Researcher: The target is a bacterial addiction module antidote protein of the HigA family, possibly a single domain of it. The site is mostly helical, with adjoining loops, and the binder is a nanobody.

Target sequence: MWRTTMVTKTNAYPDVAIHPGEYLTEEIEARGISQKELARRMGRPLNAINEIINGKKSITAETALQLEEVMPEIPARFWLNLETDYQLTRALINKSTKAA

Starting nanobody: QLQLVETGGGLVKPGGSLRLSCVVSGFNIYHRPMAWVRQAPGKELEWVSSIFALFGTTYYEDSVKGRFTISTDNAKNTLYLQMSSLKPEDTAVYYCARVKGFFPAPGGKYDHWGQGTQVTVSS

Co-folded model of the target and the binder:
């Protein structure tokens, strides 16, 4: 499914699956809070937060609600949308790789 | 690898229109908040507008609301700023920038910048 479309100087769309943990990392860095502090505020083990941030675990509805409690400006649905986009993009990339 | 390239600047009379483009390579603009930031001669950088295409949200600085429209063409990985009713006060170098975090409004942080494109509004 991923393909290089030749336009003048750029490839317009590498299909890169971006785990929601990358967005979470950037958000807590912008707010000046550590993974340890985030885990404390969420009532979660640091290891669980670390696994999400490192792309080893998905964001569940429960986790999304906990994130919203800590960061109310970001609705839980936004985290779930990021997870859905990640899972779909990753699946499409894998499907393209197998078909090749 | 990662590049942001602005085009579309120029000289225009007050009341005129311009469309700025920012062609992006190295990442997908759909997944990242993107912004236009400008710097008038002798002034500090000023945030103008932001978009997070994944969520369909747009944001505008008060002085440009109703005159400027930010948008993306995700298939071309290109960010746009349509500017209308231009004023001499809009004269600046306009930069395309990638936003850090979810809140691209004033005080936002940016980790990648284009080289900028000059917009001059003058009689």
């Amino acid at each position: 499914m991923w393909r290089t479309t030749m336009v003048t100087k750029t490839n317009a769309y590498p299909d890169v699956a971006i785990h929601p943990g990358e967005y979470l990392t950037e958000e807590i860095e912008a707010r000046g809070i550590s993974q340890k502090e985030l885990a404390r505020r969420m009532g979660r083990p640091l290891n669980a937060i670390n696994e999400i941030i490192n792309g080893k675990k998905s964001i569940t509805a429960e986790t999304a609600l906990q994130l919203e409690e800590v960061m109310p400006e970001i609705p839980a649905r936004f985290w779930l949308n990021l997870e859905t986009d990640y899972q779909l993009t990753r699946a499409l990339i894998n499907k393209s790789t197998k078909a090749a | 690898q990662l590049q942001l390239v602005e085009t579309g600047g120029g000289l225009v009379k007050p009341g005129g229109s311009l469309r700025l483009s920012c062609v992006v390579s190295g990442f997908n603009i759909y997944h990242r908040p993107m912004a236009w930031v400008r710097q008038a001669p002798g002034k500090e950088l000023e945030w103008v507008s932001s978009i997070f295409a994944l969520f369909g949200t747009t944001y505008y600085e008060d002085s440009v609301k109703g005159r400027f429209t930010i948008s993306t063409d995700n298939a071309k990985n290109t960010l746009y700023l349509q500017m209308s009713s231009l004023k001499p006060e809009d004269t600046a170098v306009y930069y395309c920038a990638r936003v850090k975090g979810f809140f691209p409004a004033p005080g936002g942080k940016y980790d990648h910048w284009g080289q900028g494109t000059q917009v001059t509004v003058s009689s």

Modeller: All structures and outcomes here are computed rather than measured. Numbering runs sequentially along each chain, not by an antibody scheme.

Researcher: The first trial is I29S, in CDR1. Is it a gain-of-binding variant?

Modeller: No, the predicted effect is neutral. Neither isoleucine nor serine keeps a steady contact with the target, although the pose shifts. The starting nanobody remains the working design, the one each edit is made on and compared with.

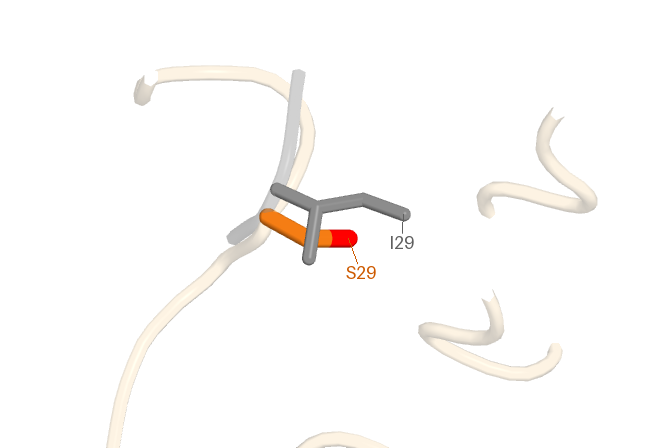
I29S, with the old side chain gray and the new one orange; target residues, blue in other close-ups, are too distant to be drawn. Only one of the repeated predictions is pictured each time, with dashes for its possible hydrogen bonds; the text goes by what most predictions agree on, which may be fewer bonds.

Researcher: Does F102L, in CDR3, make the binder stick better?

Modeller: Yes, it improves predicted binding and is carried forward. Like phenylalanine, leucine nestles against target Y23, I74, W79 and L82 and keeps a backbone hydrogen bond to E27, though it no longer packs against E27. The pose shifts, and binder K100 gains contact with target E29. Leucine may fit this hydrophobic patch more comfortably than a rigid ring.

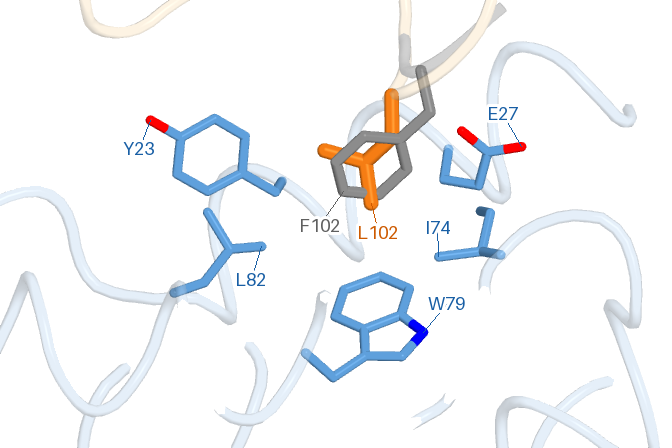
F102L with target Y23, E27, I74, W79 and L82.

Researcher: Would swapping the working design for the CDR3 variant K109R improve our hit?

Modeller: No, it's a lateral change in the predictions, so lysine stays. Both side chains rest against target A30. Arginine adds a salt bridge to target E27 but also approaches the target's positive R31, so attraction and repulsion may cancel.

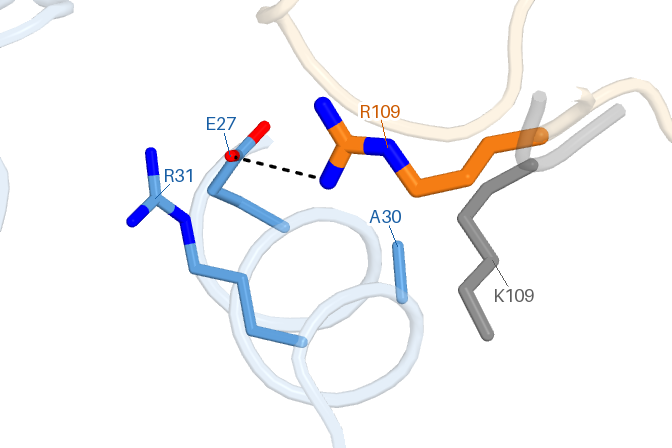
K109R with target E27, A30 and R31.

Researcher: Does G101H, in CDR3, tend to improve or spoil binding?

Modeller: It is predicted to spoil it, and glycine stays. Glycine only grazes target E26 and E27, while the histidine variant cannot be placed reliably. There may be little room for a side chain where the loop passes this helix.

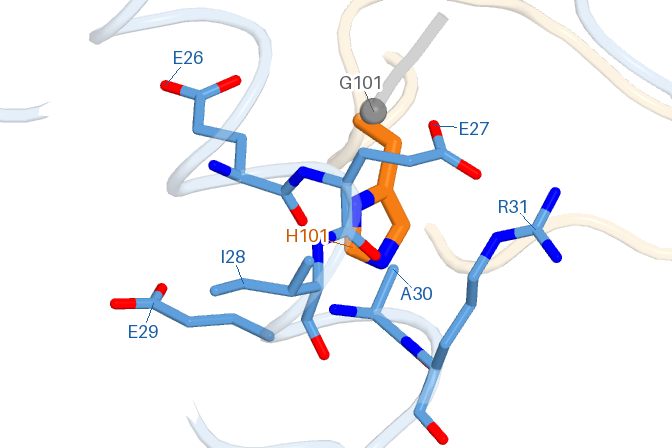
G101H laid onto the earlier design's pose, with target E26 through R31.

Researcher: What's the verdict on G56A, in CDR2?

Modeller: Neutral, with predicted binding about unchanged. Glycine brushes target T5, and alanine has no lasting contact, suggesting that this position contributes little. The edit is set aside.

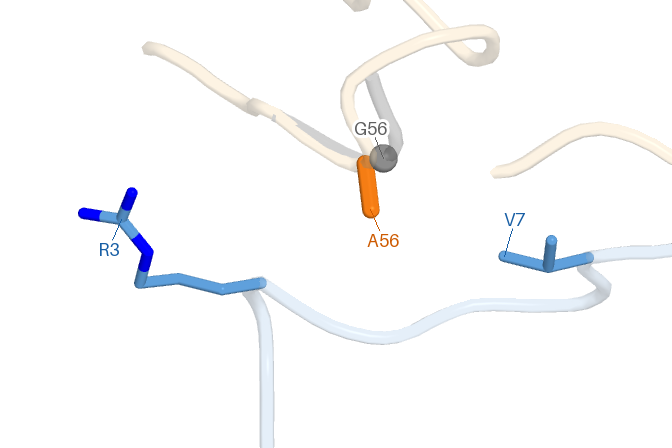
G56A with target R3 and V7.

Researcher: Should G101Y be considered a gain-of-binding variant?

Modeller: No, it loses predicted binding and is dropped. Glycine's light touch on target E26 and E27 gives way to an uncertain pose. As with histidine, a ring may be too bulky here.

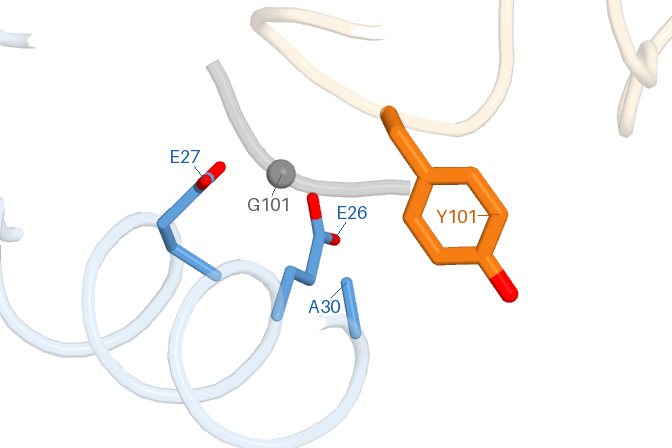
G101Y with target E26, E27 and A30.

Researcher: Does K100N, in CDR3, help the binder stick?

Modeller: No, it makes modelled binding worse, so lysine stays. Lysine lies against target E29 and A30 and forms a salt bridge with E29; asparagine yields no dependable pose. A shorter, neutral side chain probably cannot replace that charge pairing.

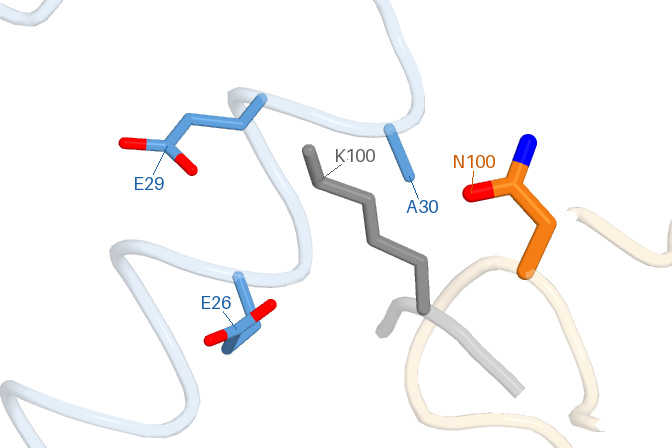
K100N with target E26, E29 and A30.

Researcher: Would adopting Y30F, in CDR1, improve the working design?

Modeller: No, it's predicted to be a sideways move and isn't kept. Tyrosine leans on target V7 and K9, whereas phenylalanine, lacking the hydroxyl, holds no steady contact. Those contacts appear dispensable.

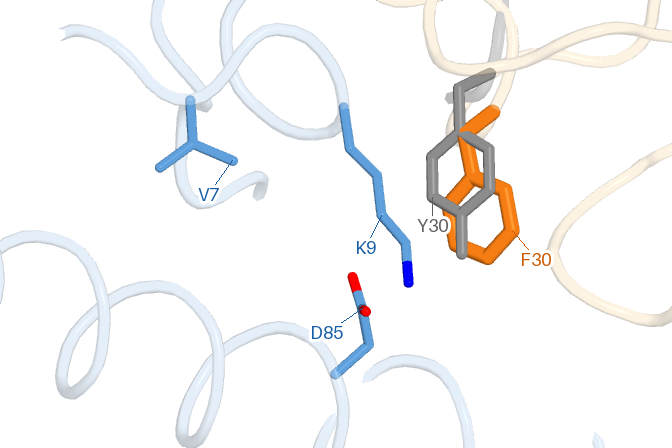
Y30F with target V7, K9 and D85.

Researcher: Does K109E improve binding or spoil it?

Modeller: It is expected to spoil it, and lysine remains. Lysine contacts target A30, but the glutamate variant has no trustworthy placement. Since arginine is tolerated, the likely trouble is negative charge near the target's acidic E27 and E29.

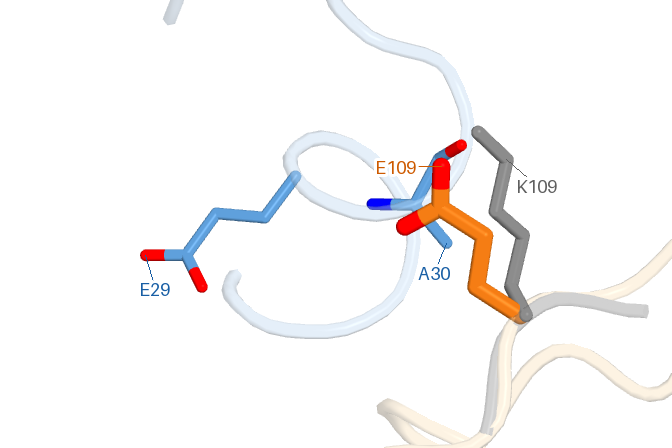
K109E laid onto the earlier design's pose, with target E29 and A30.

Researcher: What's the verdict on H31R in CDR1 together with F103L in CDR3?

Modeller: Favourable: predicted binding improves greatly, and both edits are carried forward. Arginine retains histidine's packing on target I18 and backbone hydrogen bond to Y23. It also makes salt bridges with target D15 and D85, and hydrogen bonds to T89 and the backbone of V16. Binder R32 gains a salt bridge with target E22.

At binder position 103, leucine keeps target E73 and I74 but loses F78. Arginine's long reach into an acidic region is a plausible explanation, but this trial cannot separate the edits.

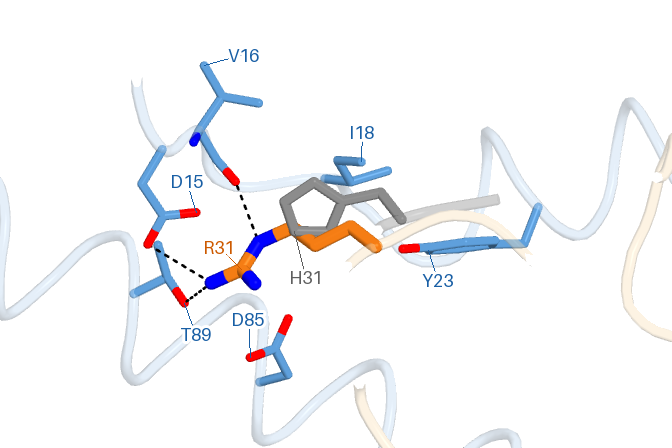
H31R with target D15, V16, I18, Y23, D85 and T89.

Researcher: Is R31T combined with L102T a gain-of-binding variant?

Modeller: No, it suffers a large predicted loss, and neither edit is kept. No reliable pose emerges. Threonine is short and polar, so it probably replaces neither arginine's salt bridges to target D15 and D85 nor leucine's hydrophobic packing around target W79. Either edit, or both, could be responsible.

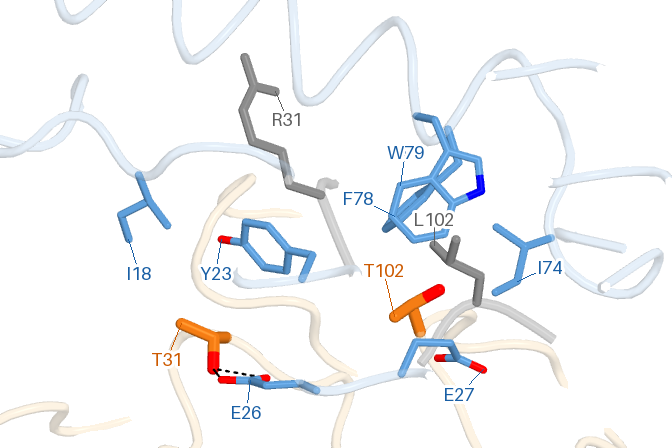
R31T and L102T with target I18, Y23, E26, E27, I74, F78 and W79.

Researcher: Does P104L, in CDR3, make the binder stick better?

Modeller: Yes, computed binding improves, and the edit joins the working design. Proline has no steady contact, while leucine just reaches target F78. So faint a contact hardly explains the gain; removing proline may also let the loop settle differently.

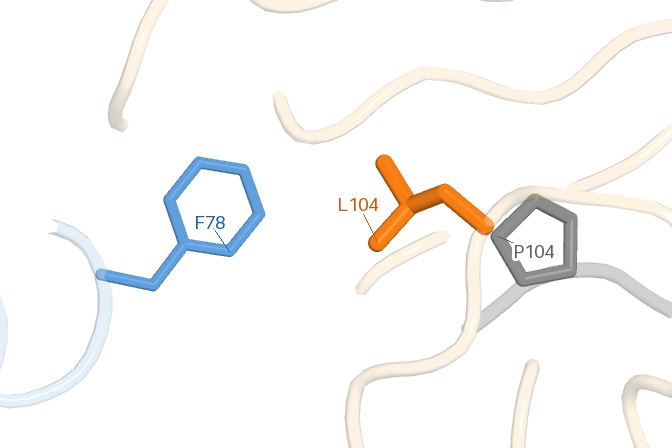
P104L with target F78.

Researcher: Would G101H, made on this updated working design, improve our hit?

Modeller: No, it's a large predicted setback, and glycine stays. Histidine hydrogen bonds to target E27 and presses against E27 and A30, but glycine's backbone hydrogen bond to target E26 disappears. Binder F52 loses its packing on target L82, and binder K100 its packing on target E26. Binder D111 does escape the like charge of target E26, but the added bulk seems to disturb the wider interface.

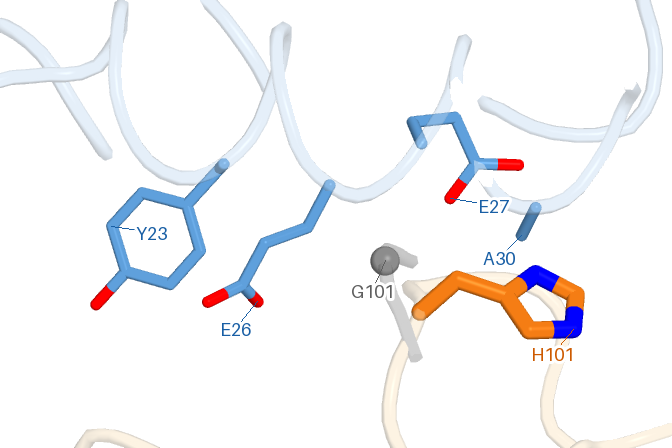
G101H with target Y23, E26, E27 and A30.

Researcher: Does T57N, in CDR2, tend to improve or spoil binding?

Modeller: It seems to do neither in the predictions. Both small polar side chains sit against target F78, and threonine is retained.

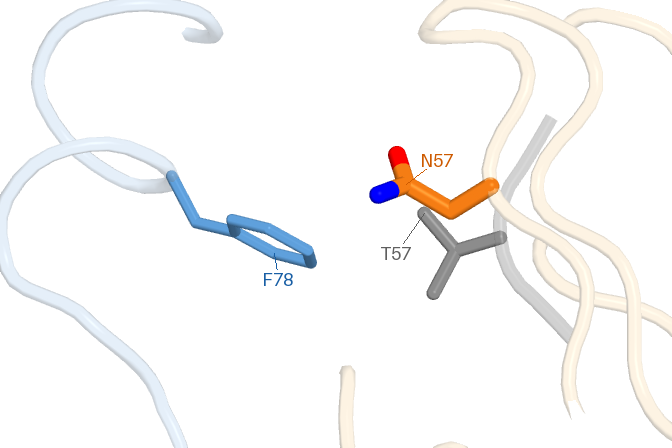
T57N with target F78.

Researcher: What's the verdict on F55A, in CDR2?

Modeller: Favourable: predicted binding improves, and the edit is kept. Phenylalanine contacts target F78, N81 and L82. Alanine keeps only F78, while binder L54 picks up target N81. Trimming the ring may let the loop seat better, though the contacts alone don't establish why.

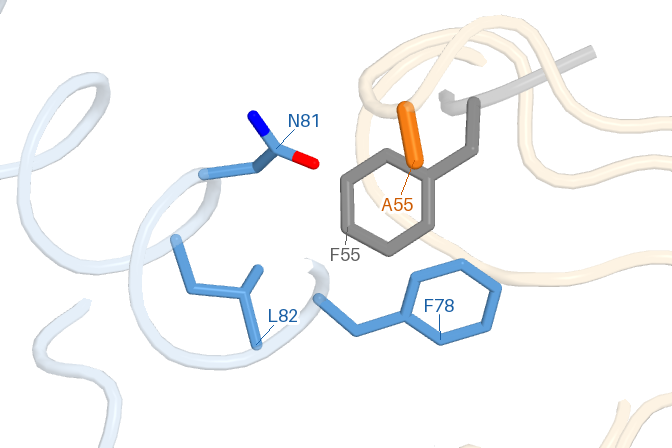
F55A with target F78, N81 and L82.

Researcher: Should L102W be considered a gain-of-binding variant?

Modeller: No, predicted binding falls sharply, so leucine stays. Leucine fits among target Y23, I74, F78, W79 and L82, with a backbone hydrogen bond to E27; tryptophan leaves the pose unresolved. Since leucine also outperforms phenylalanine, the pocket probably has limited room.

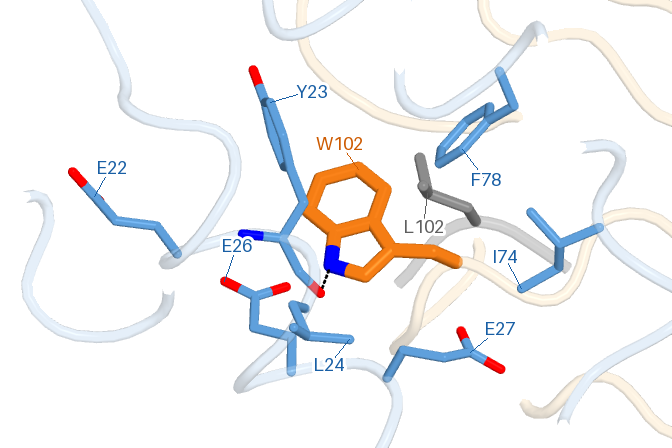
L102W with target E22, Y23, L24, E26, E27, I74 and F78.

Researcher: Which design is best overall?

Modeller: The one carrying H31R, F55A, F102L, F103L and P104L. It is predicted to bind far better than the start, with a confidently modelled interface.

Final sequence: QLQLVETGGGLVKPGGSLRLSCVVSGFNIYRRPMAWVRQAPGKELEWVSSIFALAGTTYYEDSVKGRFTISTDNAKNTLYLQMSSLKPEDTAVYYCARVKGLLLAPGGKYDHWGQGTQVTVSS

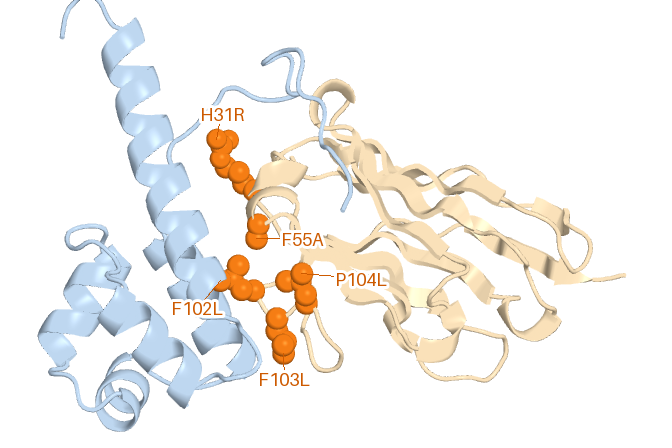
The final complex, with the target pale blue, the binder pale orange and side chains that differ from the start as orange spheres.

Researcher: What does this target want from a binder?

Modeller: The predictions favor a moderately sized hydrophobic anchor flanked by positive charge. Binder L102 fills the patch formed by target Y23, I74, F78, W79 and L82. Binder F52, L54, A55, T57, L103 and L104 pack around it, with alanine preferred to phenylalanine at 55 and leucine to proline at 104.

Long basic side chains suit the acidic surroundings: binder R31 pairs with target D15 and D85, binder R32 with target E22 and E26, and binder K100 with target E29. The gain with H31R, however, is seen only alongside F103L. Binder position 109 accepts lysine or arginine, and 101 does best as glycine, its backbone bonded to target E26.

On the binder, the predictions argue against rings at 101, tryptophan at 102, asparagine at 100, negative charge at 109, and threonine at 31 and 102 together.